Interviewer: A binder for this site has to cover exposed aromatic rings while also accommodating the acidic and basic side chains around them. What protein presents that surface?

Designer: It is the S1 RNA-binding domain of a bacterial transcription accessory protein, and the design is a 93-residue helical minibinder. Every structure and outcome we discuss is computed, and none is measured.

Interviewer: The target sequence is: MEELFKRLEISSLDEAAQAKLKAVETASLAAELGLGEETLKDIIADLLKPGRDLRDSFDAPVLRQDVLDIKDLRIGQKLEGVVRNVVDFGAFVDIGIHEDGLIHISKISKNFIKHPSQVLSVGDLVTVWVDKLDVEREKVNLSLIAPNESN

The starting binder is: SYYRVLEKVRELRRAVLRGASDEEVKRRLREALREMAREYGIDAEVNDYVVRRVFEYLKRAEPAFYYFSDLEDIAELVLYYFMMIAAEIAANQ

Co-folded model of the target and the binder:
Amino acid sequence: MEELFKRLEISSLDEAAQAKLKAVETASLAAELGLGEETLKDIIADLLKPGRDLRDSFDAPVLRQDVLDIKDLRIGQKLEGVVRNVVDFGAFVDIGIHEDGLIHISKISKNFIKHPSQVLSVGDLVTVWVDKLDVEREKVNLSLIAPNESN
Amino acid sequence: SYYRVLEKVRELRRAVLRGASDEEVKRRLREALREMAREYGIDAEVNDYVVRRVFEYLKRAEPAFYYFSDLEDIAELVLYYFMMIAAEIAANQ
Repeated sequence: MEELFKRLEISSLDEAAQAKLKAVETASLAAELGLGEETLKDIIADLLKPGRDLRDSFDAPVLRQDVLDIKDLRIGQKLEGVVRNVVDFGAFVDIGIHEDGLIHISKISKNFIKHPSQVLSVGDLVTVWVDKLDVEREKVNLSLIAPNESN
Repeated sequence: SYYRVLEKVRELRRAVLRGASDEEVKRRLREALREMAREYGIDAEVNDYVVRRVFEYLKRAEPAFYYFSDLEDIAELVLYYFMMIAAEIAANQ
């Protein structure tokens, strides 16, 4: 869990989290985190952008029955997920675990693309593969490129 | 080595997160690109044009990317843009 979220007691980016982010005293928190003050303001602004999805959505088929644990995942595992946010460097995908997985822009298409939105939109149901796992940090990297197509 | 690539990426990440000037960020980027060219055998000169082009793509990424990503993810994105620019240069010859 990132130190920013830990210090603000944020576990998901819901309405309460938005209120906490808007109320941050940026000068003092930036100093505590070792960040530039304007850098922290930019990070918070990005988290509050209208395109940033909140995890309260009903749309994902994997969210309602059995919450997956990251410990149950394996590299190369094929999953279904729902695109929750599309940013310049990739897409965040809900695969039914606590944290969204990240598809890096390099894992969206074998061809170079300028922006992930050329392929993905928020709300898309996608087939993905687990590319990297870090169970300790609760981080999952995903790929839209099937393992036999990675070259 | 791969560890030297990550060392340079760490310095790049630190510069971005501290709000360093574009010129300082480009300096750190150049160092990372040079280590990548050595490590991965990329046949492209790391000159001012290449650094500027890669920097322009990286600038599109929000500081949030640098904050929430580990060094390996940042290195992958930097390498992705480096190879894209290298391919464009090769195609224009």

Each step is compared with the running best, initially this binder. What happens with E to P at position 62 and F to K at position 65?

Designer: The pair is strongly disfavored by the calculation and is dropped. Both positions lie in the binder's third helix. E62 forms a salt bridge with target K49, though it also sits near the like-charged D46, and F65 rests against target F89 and H104. The variant has no reliable pose. Proline may distort the helix, and lysine puts a charge where a ring meets other rings, but their effects cannot be separated.

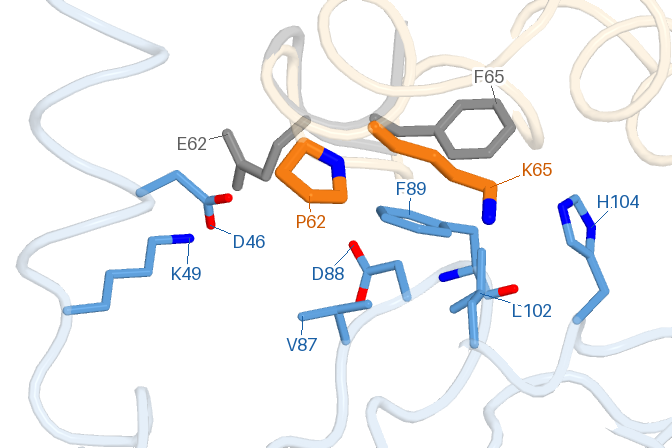
E to P at position 62 and F to K at position 65 are laid onto the earlier pose near target D46, K49, F89 and H104, with old side chains gray, new ones orange and target residues blue. The close-ups each come from a single predicted structure, whose polar contacts are dashed; the text goes by what most predictions agree on, which may be fewer bonds.

Interviewer: What about E to S at position 76 with L to N at position 77?

Designer: This variant is predicted to bind far more weakly, so the starting design stays. In the binder's fourth helix, E76 hydrogen-bonds to target S106 and pairs with K107 and K132, while L77 lies against target F89 and H104. No dependable placement emerges after the swaps. Serine gives up charge and reach, and asparagine brings a polar amide to an aromatic patch. Either could be costly.

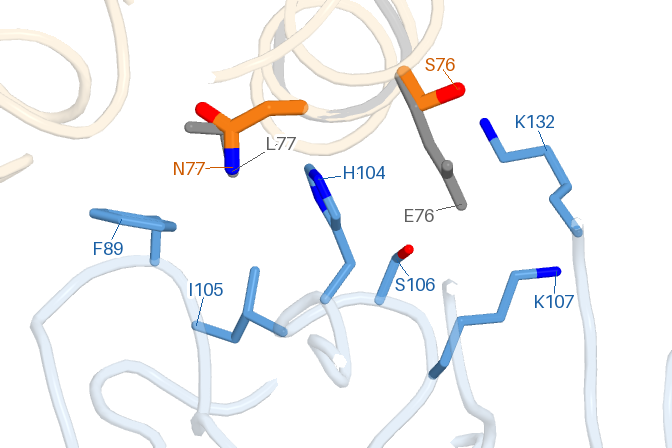
E to S at position 76 and L to N at position 77 are laid onto the earlier pose beside target F89, H104, S106, K107 and K132.

Interviewer: How does R to Y at position 60 fare?

Designer: The modelled interaction gets weaker, and arginine stays. From the third helix, binder R60 makes a hydrogen bond to the backbone of target K114. With tyrosine, the binder's position becomes uncertain. A rigid ring may be unable to deliver a hydrogen bond where the long, flexible arginine can.

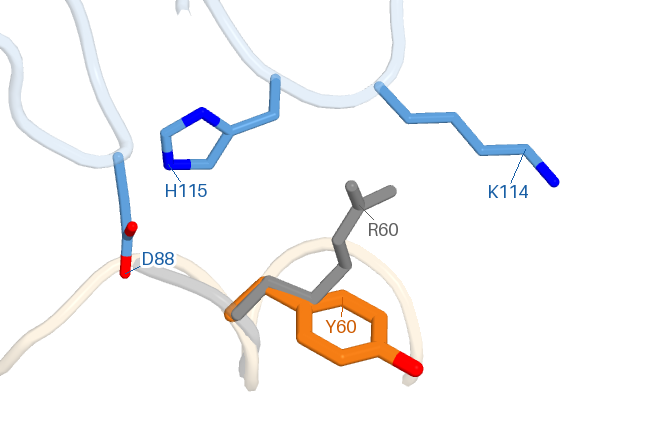
R to Y at position 60 is shown with target D88, K114 and H115.

Interviewer: And E to D at position 72 together with M to R at position 83?

Designer: The calculation strongly favors this pair, which becomes the running best. Both are in the binder's fourth helix. Position 72 only grazes target K132 with either acid, while R83 settles against target F112, which methionine hardly reaches. Elsewhere, binder A64 gains a backbone hydrogen bond with target D46, and binder E76 loses its salt bridge to target K107. Arginine can lie well against an aromatic ring, but these modest changes do not establish which swap supplies so large a gain.

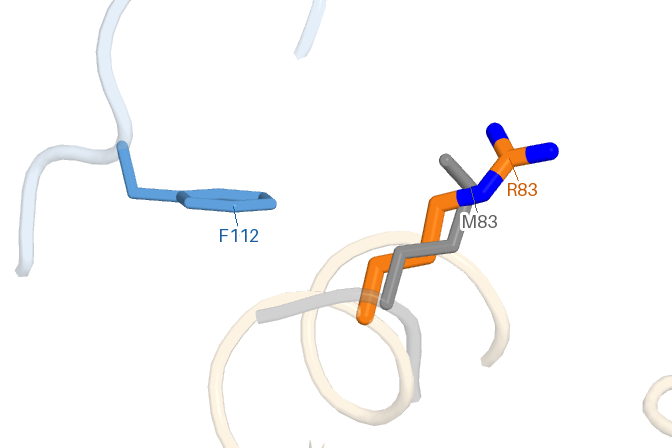
M to R at position 83 is shown beside target F112.

Interviewer: From there, what do Y to L at position 67 and E to A at position 76 do?

Designer: They are disfavored, and neither is kept. Binder Y67, in the third helix, contacts target E2, L4, L35 and I43 and hydrogen-bonds to the L4 backbone. Leucine retains only L35 and I43. Binder A76 still touches target H104 but loses the packing and hydrogen bond with S106. The binder's A64 bond also goes, although its D70 gains a salt bridge to target K132. Both swaps remove reach and polar groups, so either may contribute.

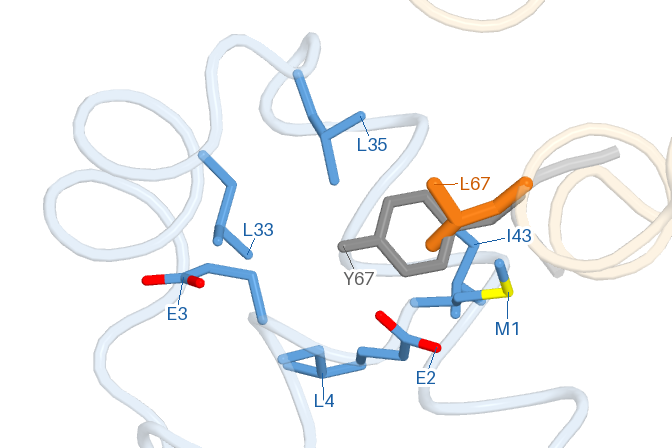
Y to L at position 67 is shown among target E2, L4, L35 and I43.

Interviewer: What is the result of D to T at position 73?

Designer: The modelled interaction gets much weaker, so aspartate remains. Binder D73, in the fourth helix, forms a salt bridge with target K132, a hydrogen bond with N141 and a backbone hydrogen bond with H104, all on the target's strands. The threonine variant finds no trustworthy pose. Threonine is neutral and branches close to the backbone, so it probably cannot replace a carboxylate that serves both a lysine and an amide.

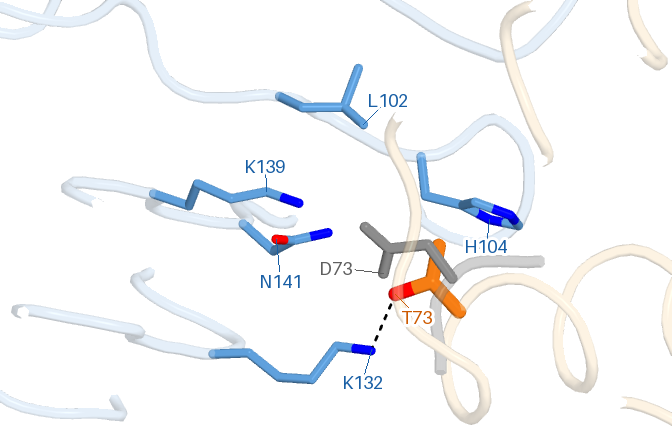
D to T at position 73 is shown with target H104, K132 and N141.

Interviewer: How about D to G at position 70?

Designer: Predicted binding is weaker, and the swap is discarded. Binder D70, in the loop between the third and fourth helices, only brushes target R137 and K139, and glycine brushes just K139. Binder D72 and E76 even gain salt bridges to target K132, so the contacts do not explain the loss. Glycine might loosen the loop, or removing an acid near basic residues might matter.

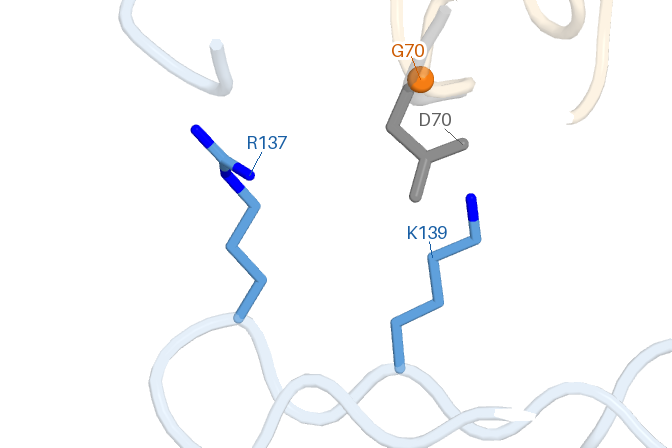
D to G at position 70 is shown near target R137 and K139.

Interviewer: What follows from A to N at position 61?

Designer: It is predicted to bind more tightly and becomes the running best. In the binder's third helix, alanine scarcely reaches target D88 and F89. Asparagine packs against both and hydrogen-bonds to the F89 backbone. The pose also shifts: binder A64 and Y67 now meet target F89, and Y67 reaches F92. Binder L17 loses its backbone bond to target G36, binder R60 leaves target D88, and binder E62 moves away from the like charge of target D46. The benefit may come from the amide's bond, the new aromatic packing, or both.

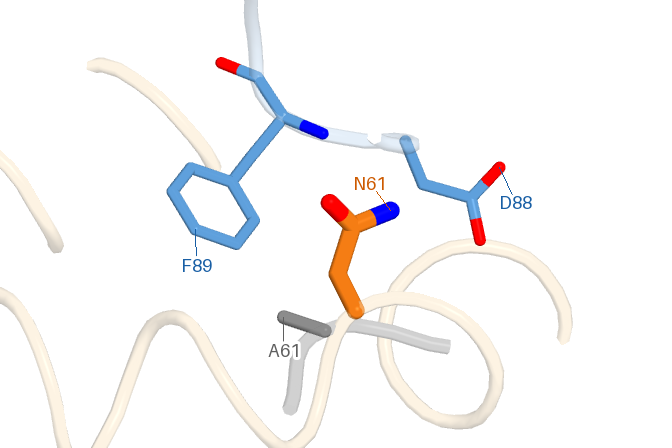
A to N at position 61 is shown against target D88 and F89.

Interviewer: Take R to H at position 18 with E to D at position 76.

Designer: The modelled interaction is essentially unchanged, and the running best stands. Position 18, in the binder's first helix, has no lasting target contact with either residue. The shorter D76 loses the hydrogen bond to target S106 and only skims H104. That bond therefore seems dispensable here, at least while an acid remains.

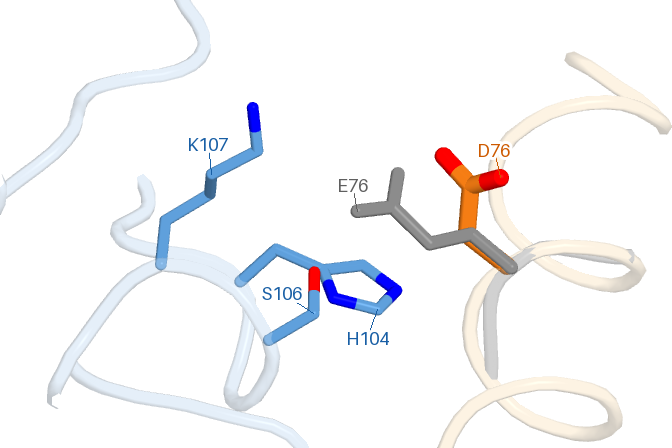
E to D at position 76 is shown beside target H104, S106 and K107.

Interviewer: What about Y to E at position 49, N to A at position 61, Y to R at position 66 and S to D at position 69, all together?

Designer: The set is favored by the calculation and carries forward as the running best. Binder positions 49 and 66, in the third helix, make no persistent target contact before or after. Returning to A61 gives up the hydrogen bond to target F89. In the binder's loop, D69 keeps serine's contact with target R137 and adds salt bridges to R137 and K139, despite the nearby acid D134. Binder Y57 also gains packing on target K114, and binder Y81 bonds to the backbone of target D88. The salt bridges look helpful, but no single swap can be credited.

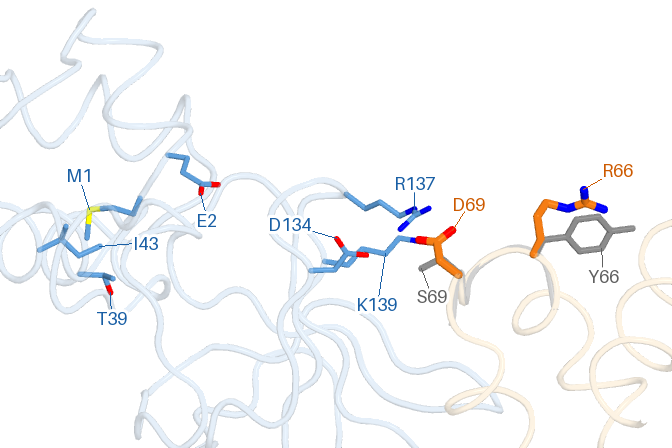
S to D at position 69 and Y to R at position 66 are shown with target residues including D134, R137 and K139.

Interviewer: And Y to L at position 57 with D to S at position 69?

Designer: Predicted binding stays about level, and these swaps are not adopted. In the third helix, binder L57 loses tyrosine's contact with target K114. Binder S69 still touches target R137 but forms neither salt bridge, and binder L77 slips off target H104. Those bridges appear less valuable than they look, perhaps because repulsion from target D134 offsets them, though the two swaps could also mask each other.

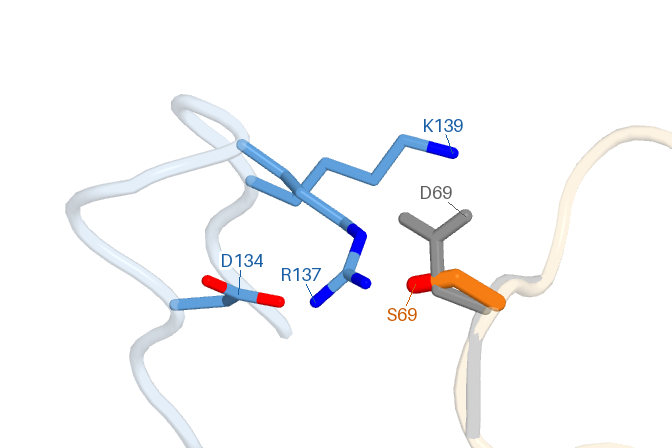
D to S at position 69 is shown with target D134, R137 and K139.

Interviewer: What does L to R at position 77 do?

Designer: It is heavily disfavored, and leucine stays. Binder L77 sits on target F89 and H104, and with arginine no convincing pose is found. This patch probably needs a compact nonpolar partner and cannot bury a long, charged one. That also fits the earlier loss involving asparagine here.

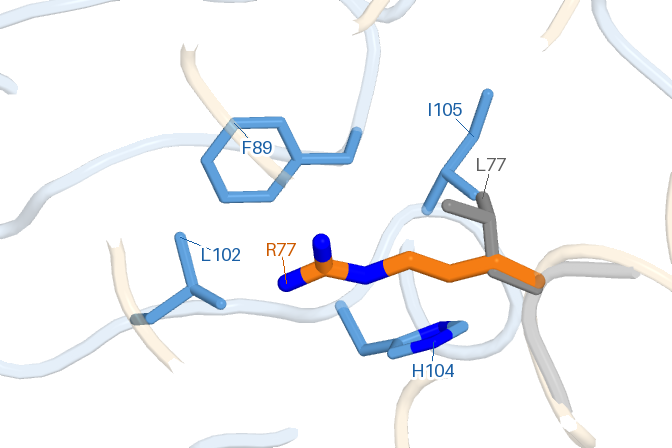
L to R at position 77 is laid onto the earlier pose near target F89, L102, H104 and I105.

Interviewer: How does Y to P at position 81 come out?

Designer: The variant is predicted to bind more weakly and is set aside. Binder Y81 hydrogen-bonds from the fourth helix to the backbone of target D88, whereas proline merely grazes target F112. Binder Y57 also loses target K114, and binder L77 loses target H104. The missing bond may matter, as may a helix bent by proline.

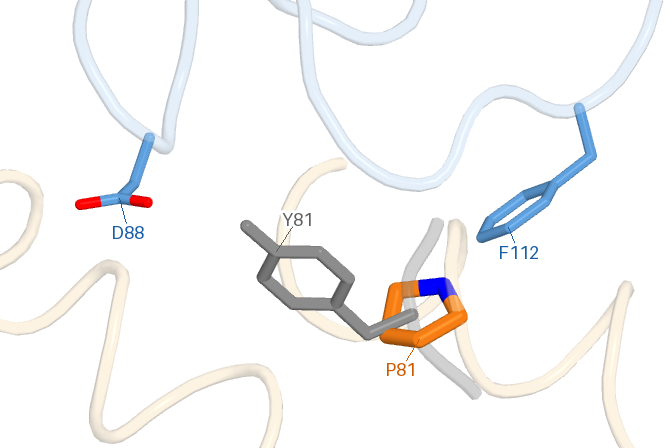
Y to P at position 81 is shown with target D88 and F112.

Interviewer: What about R to M at position 83?

Designer: The calculation shows no real preference, so R83 remains. Both side chains now pack against target F112, suggesting that a long chain suffices without the charge. This cautions against crediting arginine for the earlier large gain. It does not prove that binder D72 is responsible, because the pose has since shifted.

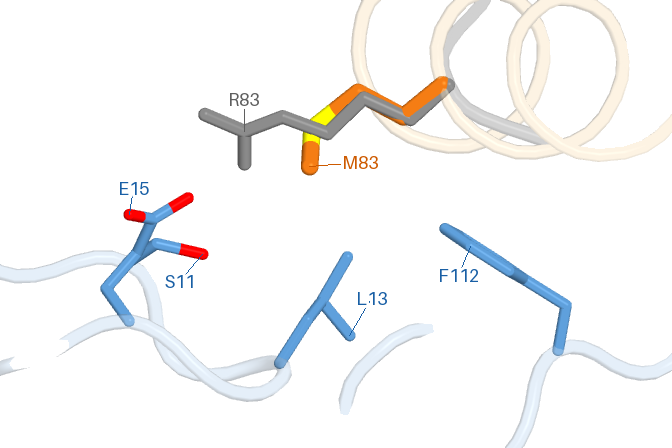
R to M at position 83 is shown near target F112, S11, L13 and E15, with the old binder laid onto the new pose.

Interviewer: And R to Y at position 66?

Designer: The modelled interaction holds steady, and the running best is retained. Neither residue makes a sustained target contact from this spot on the binder's third helix. Arginine here therefore seems to contribute little to the gain from the four combined swaps.

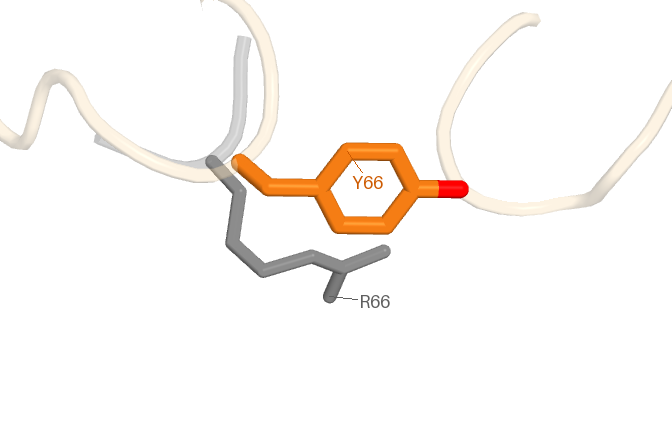
R to Y at position 66 is shown, with no target residue close enough to be drawn.

Interviewer: Which design is best overall?

Designer: It is the one from the four-swap step, with a confidently modelled interface and far tighter predicted binding than the start. It carries Y to E at position 49, Y to R at position 66, S to D at position 69, E to D at position 72 and M to R at position 83.

Its sequence is: SYYRVLEKVRELRRAVLRGASDEEVKRRLREALREMAREYGIDAEVNDEVVRRVFEYLKRAEPAFRYFDDLDDIAELVLYYFRMIAAEIAANQ

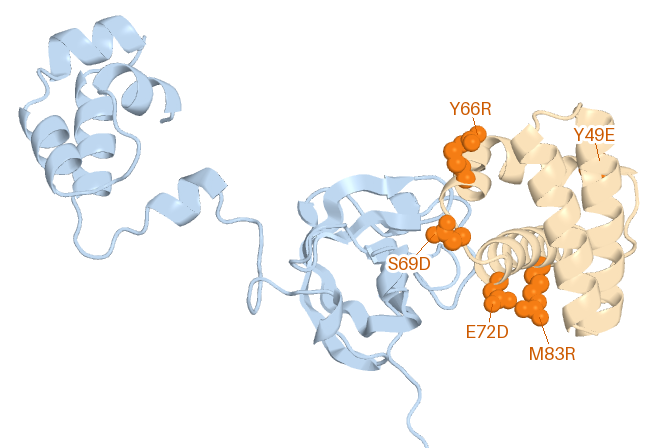
The whole final complex shows the target in pale blue, the binder in pale orange and the side chains that differ from the start as orange spheres.

Interviewer: So what does this target want from a binder?

Designer: The predictions favor nonpolar cover for its aromatic patches, with acids facing the neighboring lysines. Binder L77 and F68 cover target F89 and H104, and binder Y67 spans target F89, F92 and L102. Binder Y80, M84 and a long side chain at 83 surround target F112. Of these, only 77 and 83 are tested by single swaps, so the other roles rest mainly on the modelled structure.

The clearest polar preference is binder D73, facing target K132 and N141. The calculation also prefers the binder's aspartate to glycine at 70, tyrosine to proline at 81 and, in the earlier pose, arginine to tyrosine at 60. Binder positions 18, 57, 66, 69 and 83 appear tolerant of the swaps tried, as does 76 of a shorter acid. The predictions argue against a charged or polar residue at 77, a neutral replacement at 73 and proline in the contacting helices, and they do not reward every added salt bridge.